Engineer: The target is a tail assembly chaperone from Bifidobacteriaceae: MSTPKQPQDHKPKKGPRTVTVQDVTVTVDPDVFDDLDVLEMLYRIQSADEDGGDDSDALAIVPFLMRILGPSYKPAKDALRDPDTGRIPLEKVGAFLGDLMGKLAPNS

The starting nanobody, numbered sequentially like the target: DVQLVESGGGLVQAGGSLGLSCAASGTKPGFYRVGWYRQAPGKQREMVATSFSDGSTDYADSAKGRFTISRDNAKNTVYLQMNSLKPEDTAVYYCNYRDGSGLFRTENYWGQGTQVTVSS

Co-folded model of the target and the binder:
């Protein structure tokens, strides 16, 4: 006798979601995550910090952000740019991505 | 190493209020996300409230309007004010600190939990 599925009060959101992260409003289509290439990029990003990880896998953050942010990618980059140096510090990119994923997938 | 100390849990009647706190001690990197999670018996741990690095907050639907997360960065402490408590809020509440120092070094710290029991 199988256990009945429990109903969920909190339905996952479907379709594009608009969130504001660090004063940048981005729209992310959750269908971008139904893509083996995107999942592979995410796997490489997450595994770069693991024991035996390959630092070159961290570079997957670039195509990952381009893919998931789409039209929002350029404004997000501009918002993260240091106005004094013109650079986009990777520490700020990390904080941005962490907050973004926390808003898109709070239970993960 | 970072240690998290939760306090404020206990037994309260339905309709009552509790305030939880969670202090972080030890060497502490800048945290980009802090929050409260809960786990009721036989259920998966779920987010209750999150405070993000930009000051924005997010709440589970079950907590909206009743719970308020706040934090004091000078004390490295996060708070959860819980009002209008219901028996279904009964759970172990955990604080969670996430280190936002880099994409490759996301550290995820959990407290040991504090029991909240809401009697009808």
């Amino acid at each position: 006798m199988s256990t009945p599925k429990q109903p969920q009060d909190h339905k996952p959101k479907k379709g594009p979601r608009t969130v504001t992260v660090q004063d940048v409003t981005v729209t992310v289509d959750p269908d971008v995550f139904d893509d083996l290439d995107v999942l592979e990029m995410l796997y490489r990003i997450q595994s770069a910090d693991e024991d035996g990880g390959d630092d070159s896998d961290a570079l997957a953050i670039v195509p990952f952000l381009m893919r998931i942010l789409g039209p929002s990618y350029k404004p997000a980059k501009d918002a993260l740019r240091d106005p004094d140096t013109g650079r986009i510090p990777l520490e700020k990119v990390g904080a941005f991505l962490g907050d973004l994923m926390g808003k898109l997938a709070p239970n993960s | 190493d970072v240690q998290l100390v939760e306090s404020g849990g206990g037994l309260v009647q339905a309709g009552g209020s509790l305030g939880l706190s969670c202090a972080a001690s030890g060497t502490k990197p800048g945290f980009y996300r802090v929050g409260w999670y809960r786990q009721a018996p036989g259920k998966q741990r779920e987010m209750v409230a999150t405070s993000f690095s930009d000051g924005s907050t997010d709440y589970a639907d079950s907590a909206k309007g009743r719970f308020t997360i706040s934090r004091d960065n000078a004390k490295n402490t996060v708070y959860l004010q819980m009002n209008s408590l219901k028996p279904e809020d009964t759970a172990v509440y955990y604080c969670n600190y996430r280190d936002g120092s880099g994409l490759f070094r996301t550290e995820n710290y959990w407290g040991q939990g504090t029991q909240v029991t809401v009697s009808s």

Analyst: Every structure and effect on binding here is a computational prediction, not a measurement.

Engineer: Binder D54 hydrogen-bonds to target Q22's backbone and forms a salt bridge with target K103. Is binding lost with D54Y?

Analyst: Yes, predicted binding declines, and no reliable pose emerges. Tyrosine's bulk and lack of charge may be responsible.

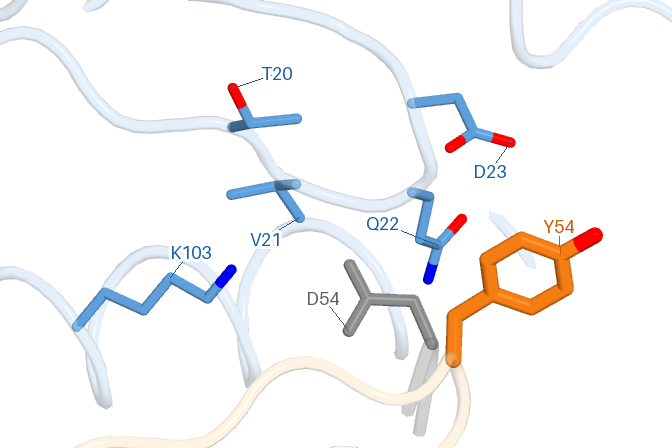
D54Y overlaid on the earlier pose near Q22 and K103, with the old side chain gray, the new orange and target residues blue. Here and below, any dashes link polar atoms that lie close in one sampled model; the description keeps to bonds found in a majority of the models.

Engineer: Binder R33 bonds to target G98's backbone, and binder F104 rests against target D49 and A58. Would R33E with F104I mature affinity?

Analyst: No, predicted affinity erodes and the placement is uncertain. Reversing a charge near target D99 could hurt, but neither swap is isolated.

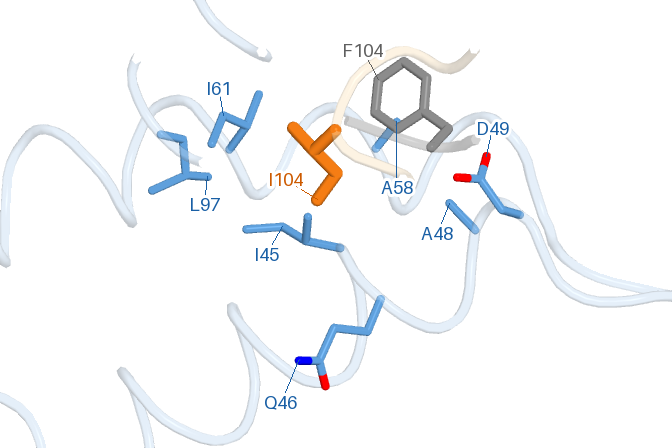
F104I overlaid on the earlier pose near target D49 and A58.

Engineer: Tell me plainly whether R33I with F104L, replacing those same residues, helps or harms.

Analyst: It harms predicted binding. Without a dependable pose, the cause stays open.

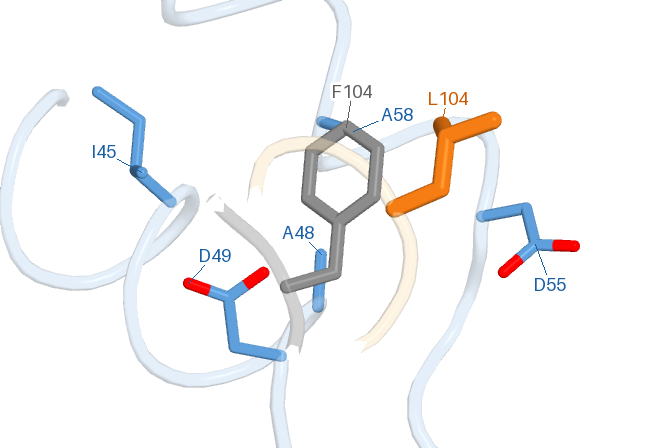
F104L near target I45, D49 and A58.

Engineer: Binder S56 hydrogen-bonds to target K103, and binder R105's backbone to target D49. Is S56F with R105S tolerated?

Analyst: No, computed affinity is lost, with no settled pose. Phenylalanine cannot replace serine's hydrogen bond, though either swap could contribute.

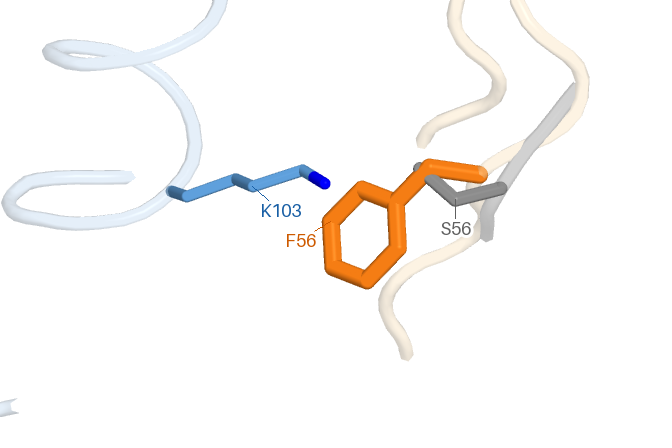
S56F overlaid on the earlier pose beside target K103.

Engineer: Binder F52 lies against target D99, G102 and K103, and binder L103 against target I61 and G94. Is binding lost with F52Y and L103E?

Analyst: Yes, modelled binding declines and the docking is unclear. Putting a charge against hydrophobic I61 is one plausible cost.

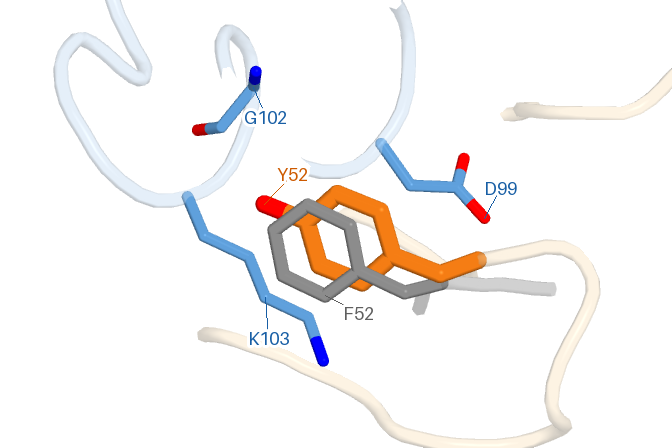
F52Y near target D99, G102 and K103.

Engineer: Binder Y32 touches target G98, and binder S56 bonds to target K103. Would Y32F with S56R mature affinity?

Analyst: No, it erodes predicted affinity, leaving no trustworthy pose. Arginine might repel K103, but this round cannot separate the swaps.

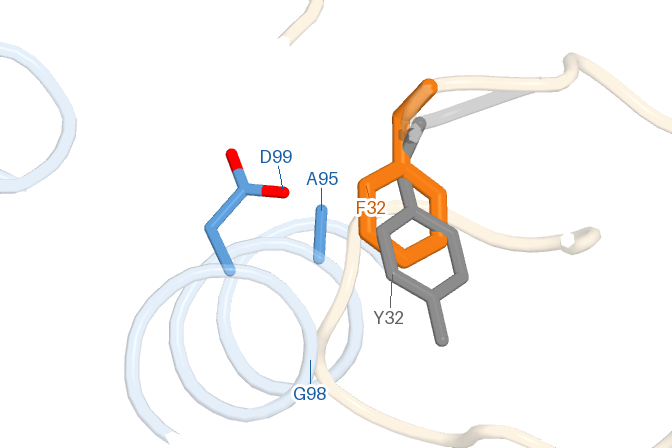
Y32F overlaid on the earlier pose near target A95, G98 and D99.

Engineer: Does F52M with S101Y help or harm? Binder F52 covers target D99, G102 and K103, while binder S101 only grazes target E91.

Analyst: It harms, by prediction, and the binder finds no clear position. Losing the flat ring or crowding the CDR3 loop could explain it.

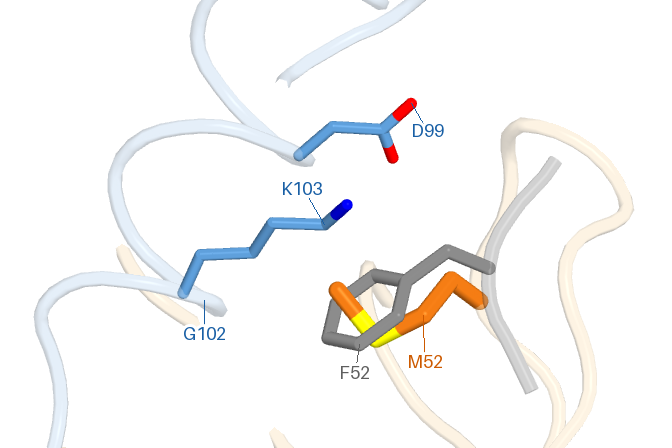
F52M near target D99, G102 and K103.

Engineer: In CDR1, F31 has no steady contact, and in CDR2, S53 hydrogen-bonds to target D99. Is F31Y with S53T tolerated?

Analyst: Yes, and predicted affinity even improves, making this the reference, the design later rounds build on. Y31 meets target A95, while T53 keeps the D99 bond and adds packing and a backbone bond there. Threonine's extra methyl may improve the fit, though the credit belongs to the pair.

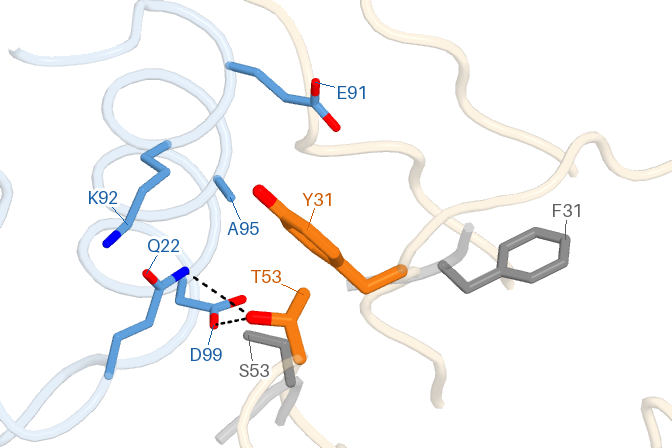
S53T and F31Y near target E91, A95 and D99.

Engineer: Binder D54 still bonds to target Q22 but sits near the like-charged target D99, and binder S101 now rests on target E91. Is binding lost with D54L and S101D?

Analyst: Yes, predicted binding falls sharply, with no credible pose. Leucine's side chain cannot hydrogen-bond, and the new aspartate may repel E91.

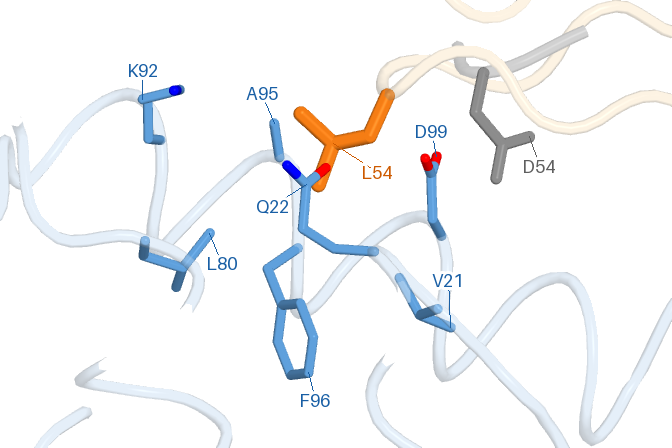
D54L near target Q22, A95 and D99.

Engineer: G100 in CDR3 shares a backbone hydrogen bond with target A95. Would G100Q mature affinity?

Analyst: Yes, predicted affinity rises greatly, and this becomes the reference. Q100 keeps that bond, adds others to target D99 and A95's backbone, and lies against target G98. Its amide probably reaches helix partners that glycine cannot, outweighing lost bonds such as binder R33's to G98.

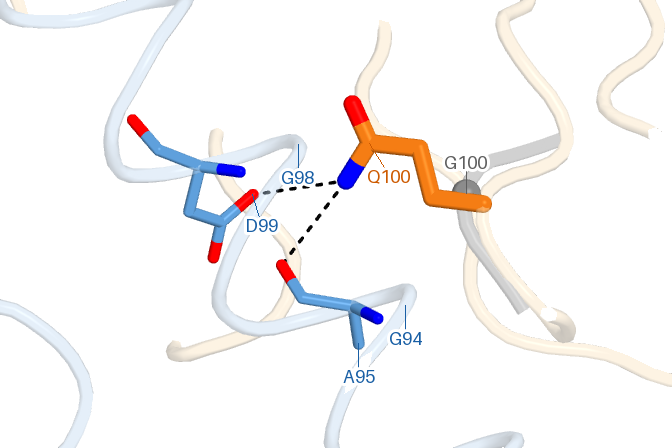
G100Q near target A95, G98 and D99.

Engineer: Binder T53 and Q100 both contact target A95 and bond to target D99. Does T53R with Q100L help or harm?

Analyst: It harms predicted binding badly, and the pose becomes unreliable. Arginine may be too long for threonine's place, and leucine lacks glutamine's amide.

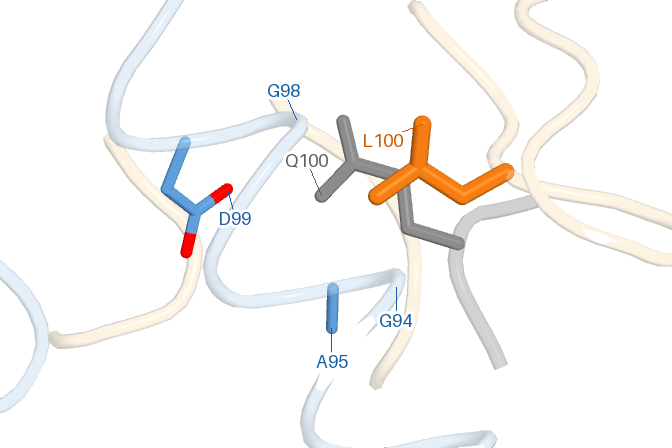
Q100L near target A95, G98 and D99.

Engineer: Binder R33 now leans on target G102. Is R33H tolerated?

Analyst: No, much of the computed affinity is lost. H33 bonds to target G98 and D99, but the binder's framework residues Y37 and M47 release target P106 and N107. The binder may have shifted, though contacts alone don't explain so large a drop.

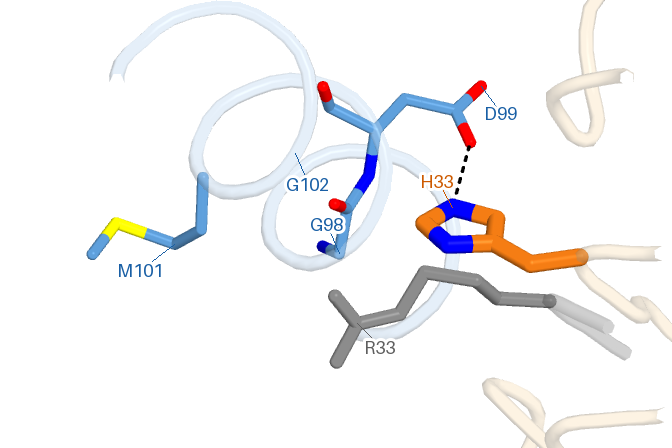
R33H near target G98, D99 and G102.

Engineer: Binder L103 sits against target I61 and V93, and binder R105 just brushes target D49. Is binding lost with L103I and R105M?

Analyst: No, predicted binding is preserved, and the reference stands. I103 keeps both neighbours and adds target L90, while M105 holds no steady contact. That hydrophobic patch seems to accept either branched side chain.

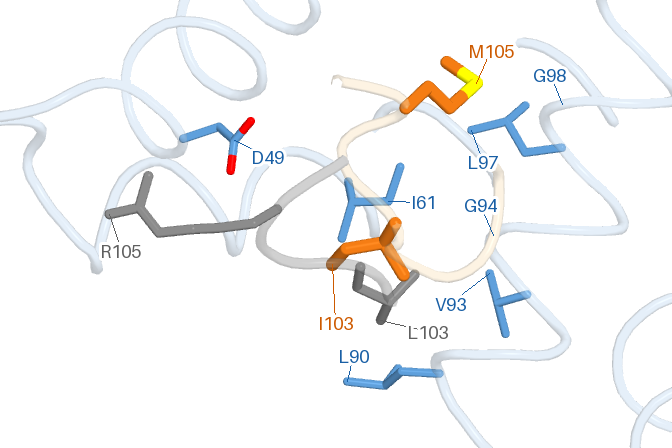
L103I and R105M near target D49, I61, L90 and V93.

Engineer: Binder F52 still spans target D99, G102 and K103. Would F52N mature affinity?

Analyst: No, it erodes modelled affinity. N52 reaches only D99, and binder S56 and Q100 lose hydrogen bonds, though new contacts form elsewhere. Phenylalanine's broad ring probably fits over the helix at G102, where glycine leaves room.

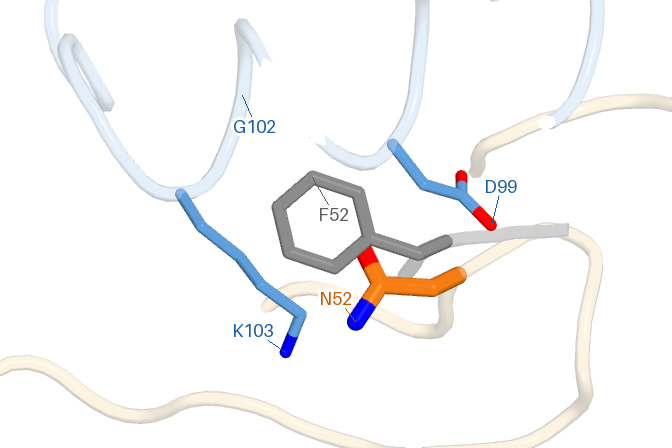
F52N near target D99, G102 and K103.

Engineer: The binder's own D99 has no steady contact, and its F104 touches target A58. Does D99E with F104L help or harm?

Analyst: It helps predicted binding, and both swaps enter the reference. E99 stays out of contact, while L104 nestles against target I45, Q46 and L97, with a backbone bond to target D49. Binder R33 regains target G98, and Q100 loses its bonds to target A95. Leucine plausibly suits this hydrophobic site, but E99 could matter indirectly.

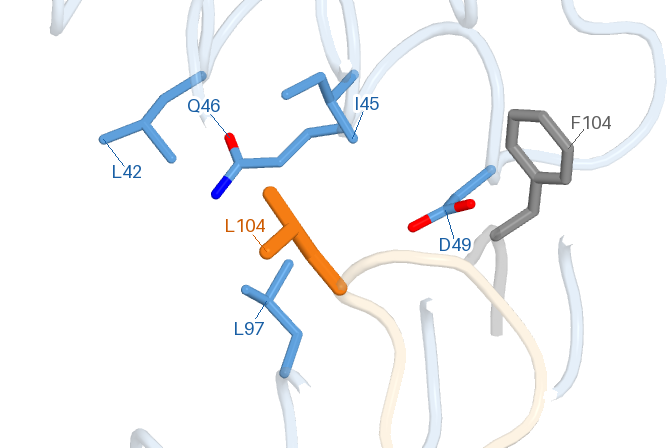
F104L near target I45, Q46, D49 and L97, with the old binder overlaid on the new pose.

Engineer: Binder R33 bonds to target G98's backbone and touches G98 and target D99. Is R33I tolerated?

Analyst: Yes, with predicted affinity about unchanged, so the reference stays. I33 touches only G98, and binder D54 regains its salt bridge with target K103, perhaps compensating. R33I with F104L fared worse in the starting design, so the surrounding swaps appear to matter.

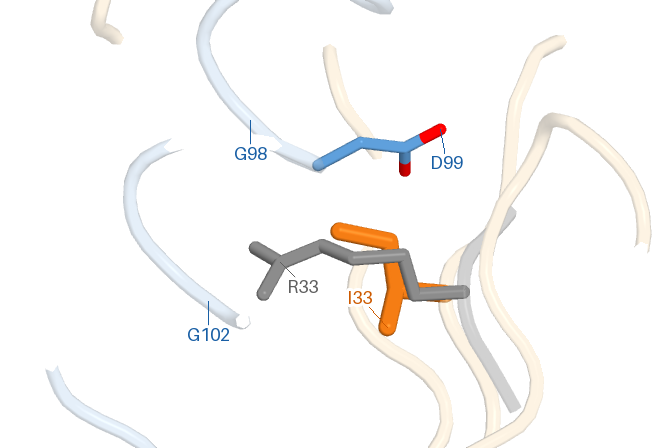
R33I near target G98, D99 and G102.

Engineer: Binder R33 holds target G98 and D99, and binder R98 bonds to target S108's backbone. Is binding lost with R33I and R98A?

Analyst: No, computed binding is preserved, without displacing the reference. I33 touches target G98, and A98 has no steady partner. The framework lets go of target P106 and N107, while binder Y31 gains target K92 and D54 pairs with target K103. Those contacts with the target's tail thus seem replaceable.

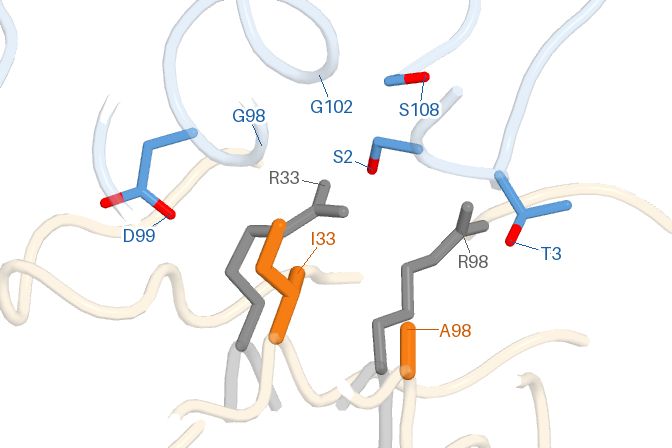
R33I and R98A near target G98, D99 and S108.

Engineer: Which design is best overall?

Analyst: The one carrying F31Y, S53T, D99E, G100Q and F104L, with a confidently modelled interface and far better predicted binding than the start: DVQLVESGGGLVQAGGSLGLSCAASGTKPGYYRVGWYRQAPGKQREMVATSFTDGSTDYADSAKGRFTISRDNAKNTVYLQMNSLKPEDTAVYYCNYREQSGLLRTENYWGQGTQVTVSS

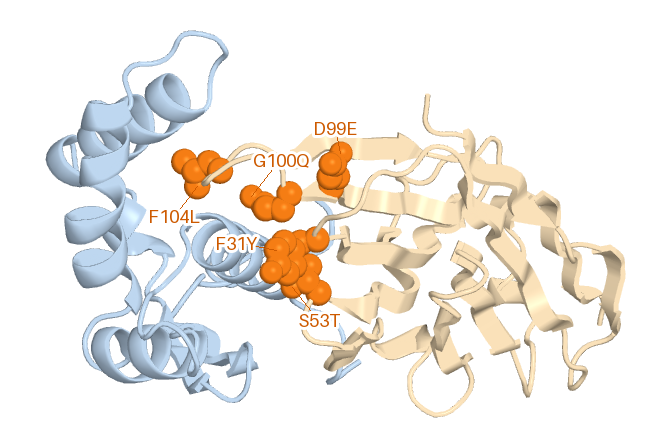
The final complex, with the target pale blue, the binder pale orange and the changed side chains as orange spheres.

Engineer: What does this target want from a binder?

Analyst: Along the target helix from E91 to K103, the predictions favor aromatic rings at binder positions 31 and 52, a small hydroxyl side chain at 53 and glutamine at 100, the clearest single gain. They also favor keeping binder D54 by target Q22 and S56 by target K103. For the hydrophobic surface of target I45, I61, V93 and L97, they favor leucine or isoleucine at binder 103 and leucine at 104, with the loop's backbone bonding to target D49.

They disfavor histidine at binder 33, asparagine at 52 and tyrosine at 54. Acidic residues at 33, 101 or 103 and bulky ones at 53 or 56 also look risky, though those appear only in paired swaps.